Reading a nanobody interface on limonene-1,2-epoxide hydrolase

The starting design is a 124-residue nanobody that sits against its target, bacterial limonene-1,2-epoxide hydrolase, mainly through its CDR2 and CDR3 loops. All structures and outcomes here are computed predictions, with no experiment to confirm them.

Target sequence: MIEIKSPAVEQWFECWNSGNIEDLPIADDFTHTSPFGTIEGKKRYLEIVAKNKQDFLGNTLIVTKQITEGTHVCVQFEQSNKNTGLEMTVCEWYELEGDVIKSIRSFYNIGNAEITG

Starting binder sequence: EVQLVESGGGLVQPGGSLTLSCAASGFTSSNLIFAWYRQAPGKKRELVAGISAGGYTKYMDSVKGRFTISRDNAKNSVYLQMNSLRAEDTAVYYCATAEPNPGFYLSENSMDLWGQGTLVTVSS

Numbering is sequential along each chain and follows no antibody scheme. Binder S52, Y56 and F104 gather around target F36, while binder P102 makes a backbone hydrogen bond to target Y108. Binder E99 and D112 form salt bridges with target R44, and D112 also pairs with target K51. Each design is compared with the baseline, the best design so far.

Could S52T give the binder a tighter hold on the target? No, the predicted hold is looser. This CDR2 serine rests against target F36, and with threonine the binder cannot be placed reliably, leaving no new contacts to explain the loss. The starting design remains the baseline.

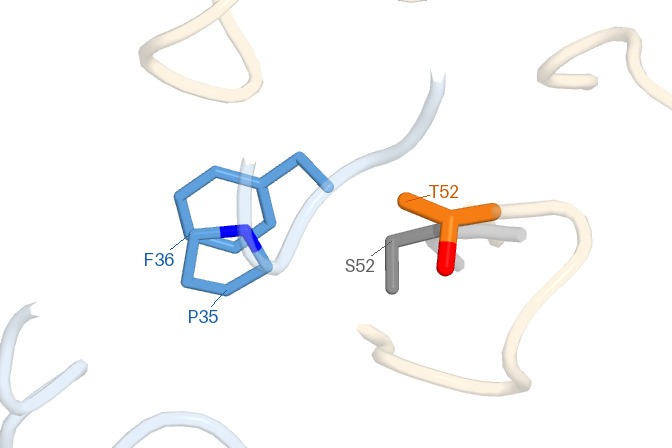
S52T beside target P35 and F36, with the old side chain gray, the new one orange and target residues blue. The close-ups each come from a single predicted structure, whose polar contacts are dashed; some don't hold up in repeat predictions, and the text doesn't count them.

Judge the G103Y/Y105V design: does binding drop? No, predicted binding climbs. In CDR3, binder G103 only grazes target F36, whereas tyrosine lies against target F56, L86 and M88 and hydrogen-bonds to target Q79. Binder V105 keeps the old tyrosine's contacts with target N52, D55 and F56. Covering a hydrophobic patch plausibly helps, though neither mutation is tested alone. Both enter the baseline.

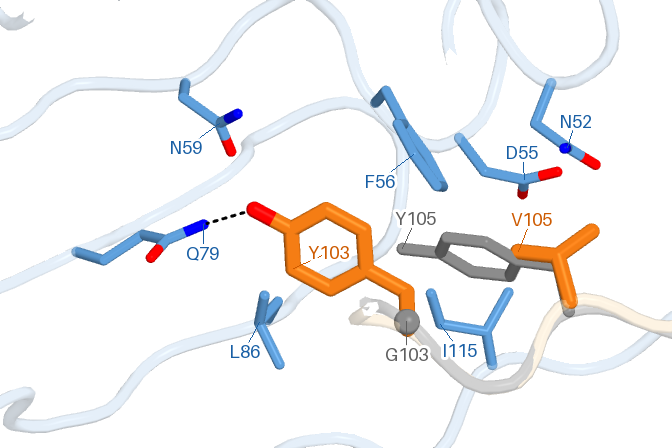
G103Y/Y105V among target N52, D55, F56, Q79 and L86.

Would Y56R/N109D/S110D be a step backward? Yes, modelled binding worsens sharply. In the baseline, binder Y56 leans on target F36 and I110, binder N109 brushes target K51, and binder S110 hydrogen-bonds to target N52. The variant finds no dependable position. Putting a charge against hydrophobic residues may be costly, but the aspartates could share the blame. The baseline stands.

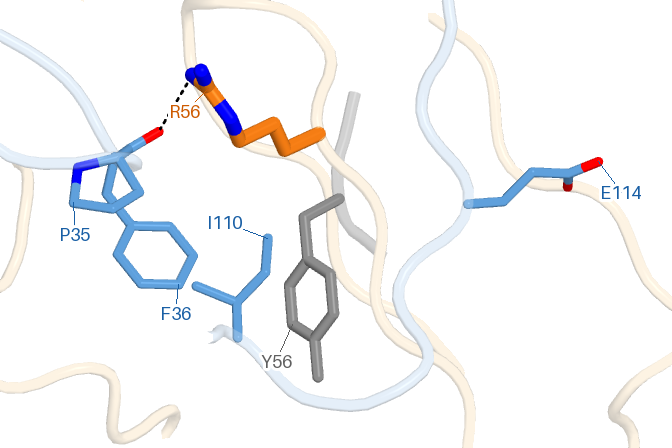
Y56R near target P35, F36, I110 and E114.

How does S107R alter the interaction between binder and target? The predicted interaction is enhanced. The CDR3 serine hardly reaches target N52, while arginine lies along target Q54, hydrogen-bonds to it and forms a salt bridge with target D55. Its length and positive charge appear to outweigh a lost contact between binder V105 and target F56. S107R is carried forward.

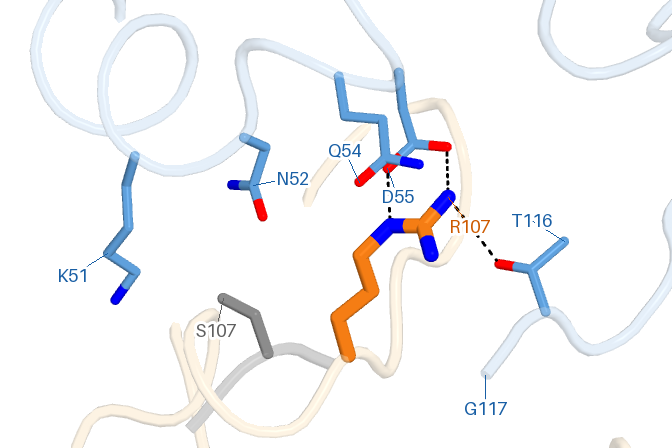
S107R with target K51, N52, Q54 and D55.

Could S52L/K58M/N101L tighten the hold? No, the computed hold is far looser. Binder S52, K58 and N101 touch target F36, A113 and F56, respectively, and once all three become hydrophobic, no trustworthy complex emerges. Nonpolar neighbours evidently do not guarantee that nonpolar replacements will fit, although the individual effects cannot be separated. None is kept.

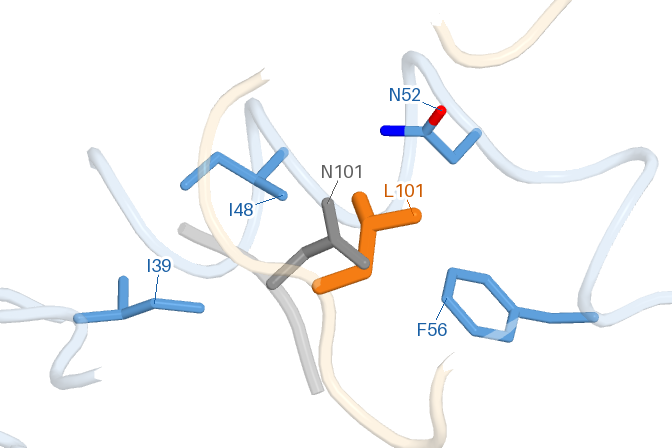
N101L among target I39, I48, N52 and F56.

Judge the P102M design: does binding drop? Yes, it is predicted to drop. Methionine keeps this CDR3 position's contact with target F56 and its backbone hydrogen bond to target Y108, but loses target H32. Elsewhere, binder R107 loses its hydrogen bond to target Q54, while binder Y56 and K58 gain polar contacts with target E114. Proline's compact ring may set a loop shape that suits this site. P102 stays.

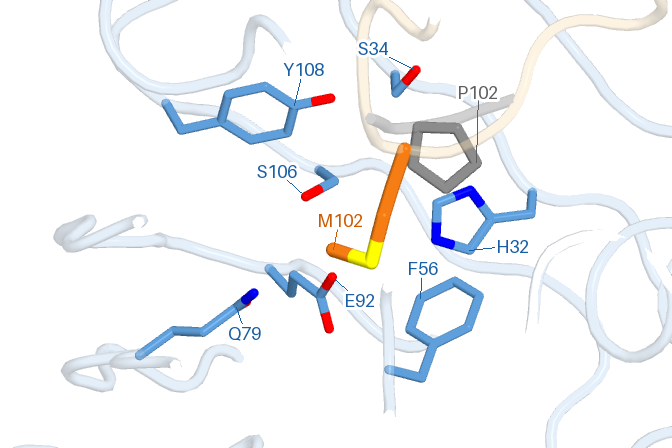
P102M near target H32, F56 and Y108.

Would F104S set this binder back? Yes, predicted binding becomes much worse. The CDR3 phenylalanine sits against target F36, and the serine variant has no reliable placement. A small polar side chain probably cannot replace the contact between two aromatic rings. The baseline keeps F104.

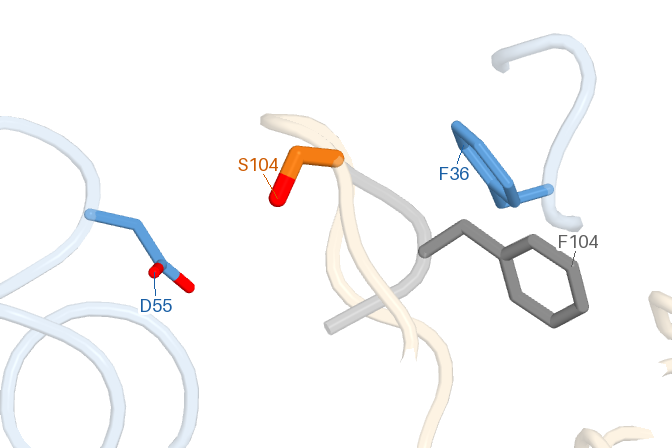
F104S beside target F36 and D55.

What does E99P do to the interaction? It enhances it in the prediction. Proline gives up glutamate's salt bridge with target R44 but still rests against target R44 and I48. The contacts alone do not explain the gain; one possibility is that proline, which restricts backbone rotation, steadies the start of CDR3. E99P joins the baseline.

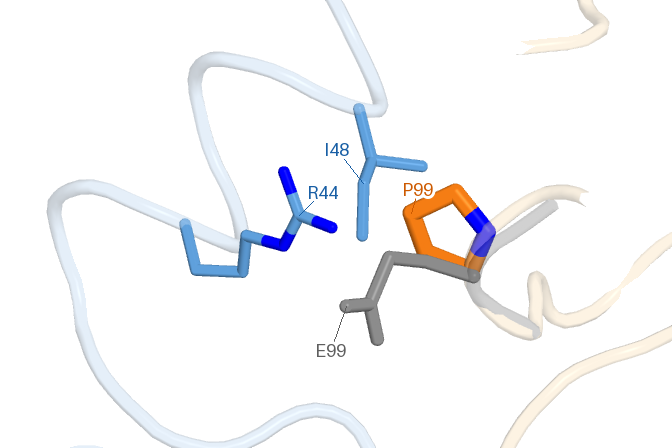
E99P next to target R44 and I48.

Could F104L/R107K give a firmer grip? No, the modelled grip is weaker. Binder L104 still meets target F36, and binder K107 keeps the salt bridge with target D55 while trading target Q54 for G117. Leucine lacks an aromatic face and lysine lacks arginine's broad, flat tip, so either conservative change could be responsible. Neither is adopted.

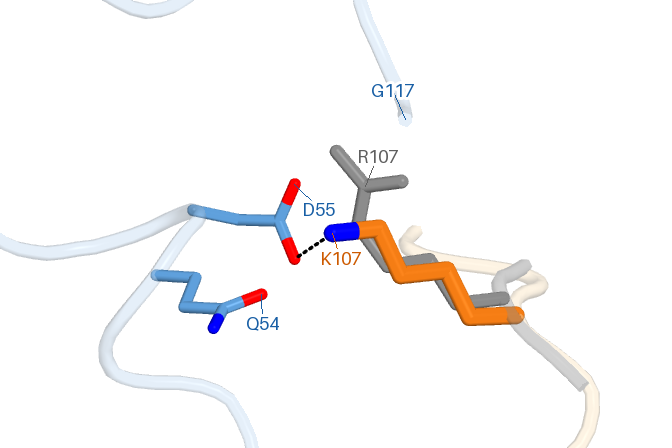
R107K with target Q54, D55 and G117.

Judge S52T on the present baseline: does binding drop? No, predicted binding holds about steady. Threonine touches target F36 just as serine does. The same mutation hurt the starting design, so its effect seems to depend on the rest of the binder, perhaps because the altered CDR3 now anchors the complex better. The baseline retains serine.

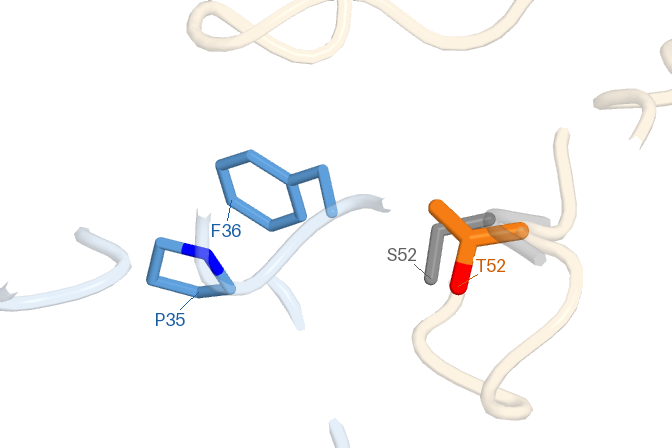
S52T alongside target P35 and F36.

Would K58R be a step backward? No, the prediction is more like standing still. This CDR2 lysine has no lasting contact in the baseline, whereas arginine forms a salt bridge with target E114 and hydrogen-bonds to the backbone of target I115. Binder Y56 and Y103 also gain contacts, but binder D112 loses its salt bridge with target R44, which may offset the gains. The baseline is unchanged.

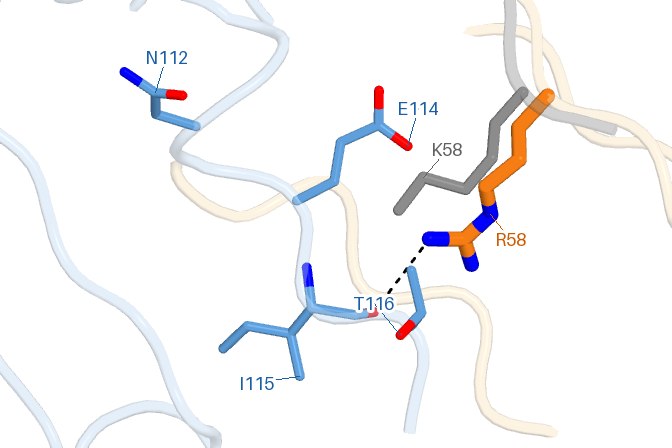
K58R near target N112, E114, I115 and T116.

How does P99Y/N101Y/R107D alter the interaction? The computed interaction is greatly diminished. Before the change, binder P99 touches target R44 and I48, binder N101 touches target F56, and binder R107 pairs with target D55. Afterward, the bound arrangement is uncertain. Aspartate could repel target D55 and the tyrosines could crowd the loop, but neither cause is isolated. All three are discarded.

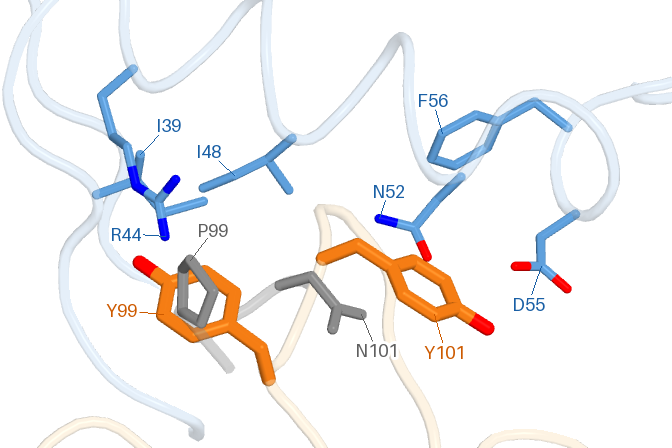
P99Y/N101Y among target I39, R44, I48, N52 and F56.

Could A53P/K58R/E108P give the binder a tighter hold? Yes, a tighter hold is predicted. Binder position 53 only skims target F36 before and after, and binder position 108 makes no regular contact either way. Binder R58 gains a salt bridge with target E114, binder Y56 hydrogen-bonds to that same glutamate, and binder Y103 pairs backbone to backbone with target I115. Since K58R alone changes little, one or both prolines probably contribute, perhaps by stiffening their loops. All three enter the baseline.

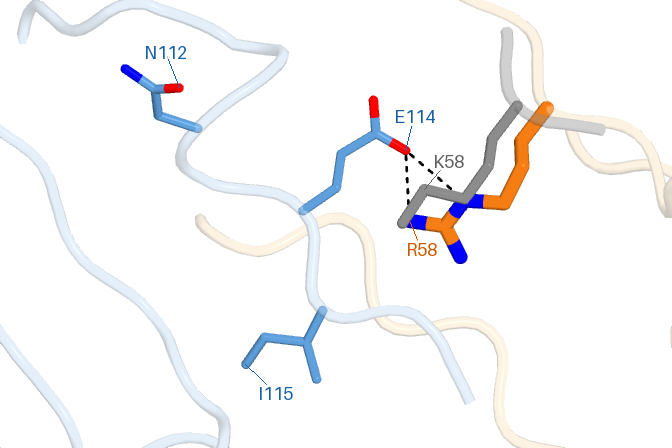
K58R beside target N112, E114 and I115.

Judge the P102T design: does binding drop? Yes, predicted binding falls steeply. Binder P102 nestles against target H32 and F56 with its backbone bonded to target Y108, while the threonine variant cannot be positioned with confidence. As with methionine, losing the ring may disturb the loop's shape. Proline remains.

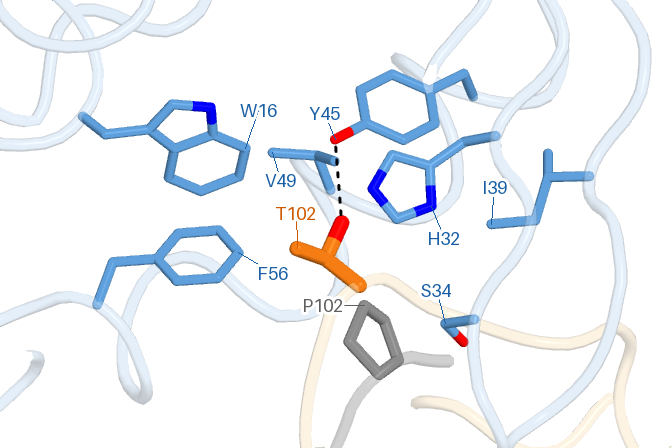
P102T surrounded by target H32, S34, I39 and F56.

Would R107G be a setback? Yes, expected binding is far worse. Glycine removes the side chain that lies along target Q54 and pairs with target D55, and no convincing complex results. This supports a role for the salt bridge, though glycine's flexibility may also unsettle CDR3. The baseline keeps arginine.

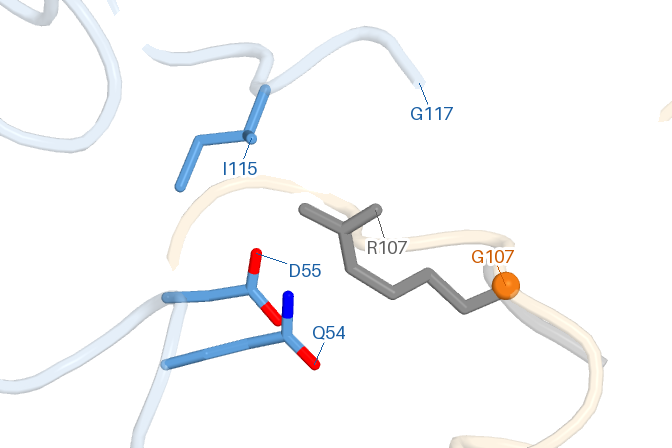
R107G laid onto the baseline's pose, with target Q54, D55, I115 and G117.

How does P102Y change the interaction? The modelled interaction is diminished. Tyrosine preserves the contacts with target H32, F56 and Y108, reaches target M88 and hydrogen-bonds to target S106. However, binder V105 loses touch with target D55, and binder D112 loses its salt bridge with target R44. Extra local contacts apparently cannot make up for replacing proline, possibly because the loop shifts. The baseline stands.

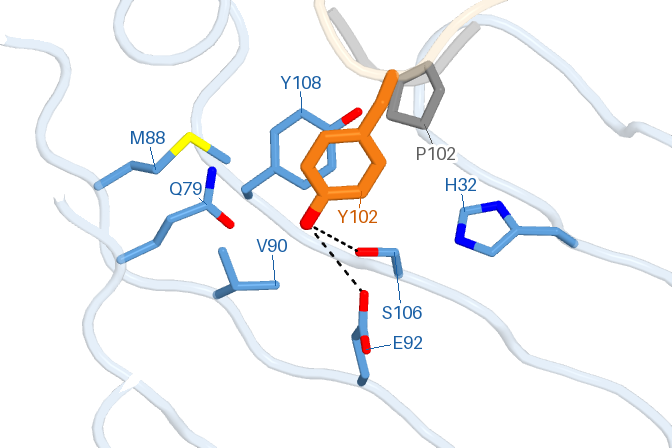
P102Y among target H32, M88, S106 and Y108.

Could F34M strengthen the binder's hold? Yes, the computed hold is tighter. Neither side chain at this CDR1 position makes sustained contact with the target, so the effect is probably indirect. In CDR2, binder G55 gains a backbone-to-backbone hydrogen bond with target T116, and binder Y56 settles against target P35 and I115, while binder Y56 and R58 let go of target E114. A small internal rearrangement may reposition that loop. F34M is kept.

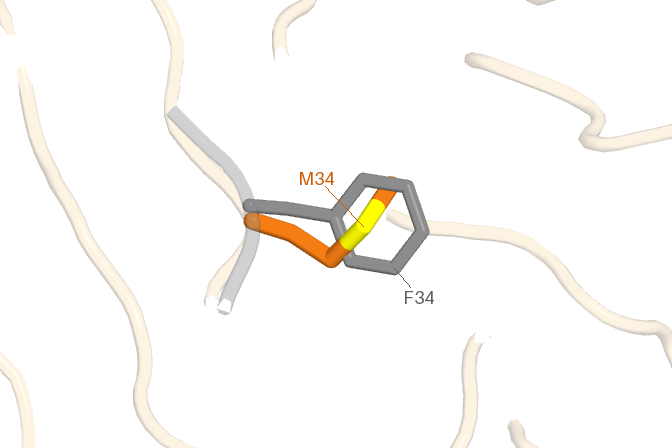
F34M in the binder, with no target residue close enough to be drawn.

The best design overall is F34M/A53P/K58R/E99P/G103Y/Y105V/S107R/E108P. Its interface is modelled with confidence, and its predicted binding is far better than that of the starting design.

Final binder sequence: EVQLVESGGGLVQPGGSLTLSCAASGFTSSNLIMAWYRQAPGKKRELVAGISPGGYTRYMDSVKGRFTISRDNAKNSVYLQMNSLRAEDTAVYYCATAPPNPYFVLRPNSMDLWGQGTLVTVSS

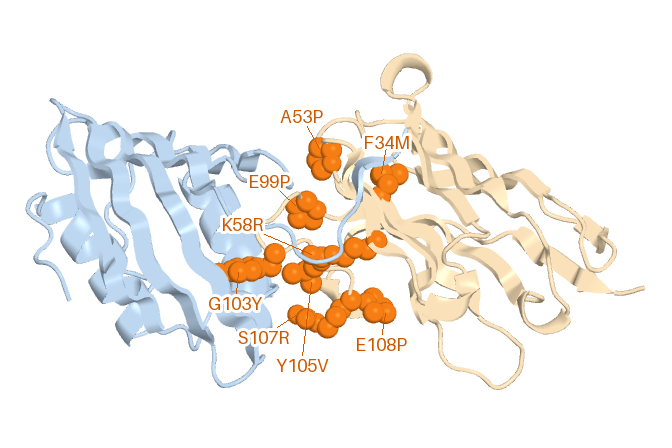
The whole final complex, with the target pale blue, the binder pale orange and side chains that differ from the start as orange spheres.

The predictions favor a binder whose CDR3 covers the hydrophobic surface around target F56 and meets the charges nearby. Binder position 102 does best with proline, and position 104 with phenylalanine against target F36. Tyrosine at binder 103, reaching target F56, L86 and Q79, is favored together with valine at 105. Binder 107 prefers a long, positive arginine facing target D55, and binder 99 prefers proline to glutamate. Binder D112 pairs with target R44 and K51, though no alternative is tested.

In CDR2, the favored design keeps binder S52 and aromatic Y56 against target F36, while the backbones of binder G55 and T57 bond to target T116 and E114. Methionine at binder 34 appears to help indirectly, and A53P/K58R/E108P helps as a set. The predictions argue against replacing binder P102, stripping the large side chains from binder F104 or R107, or assuming that added contacts alone will improve the design.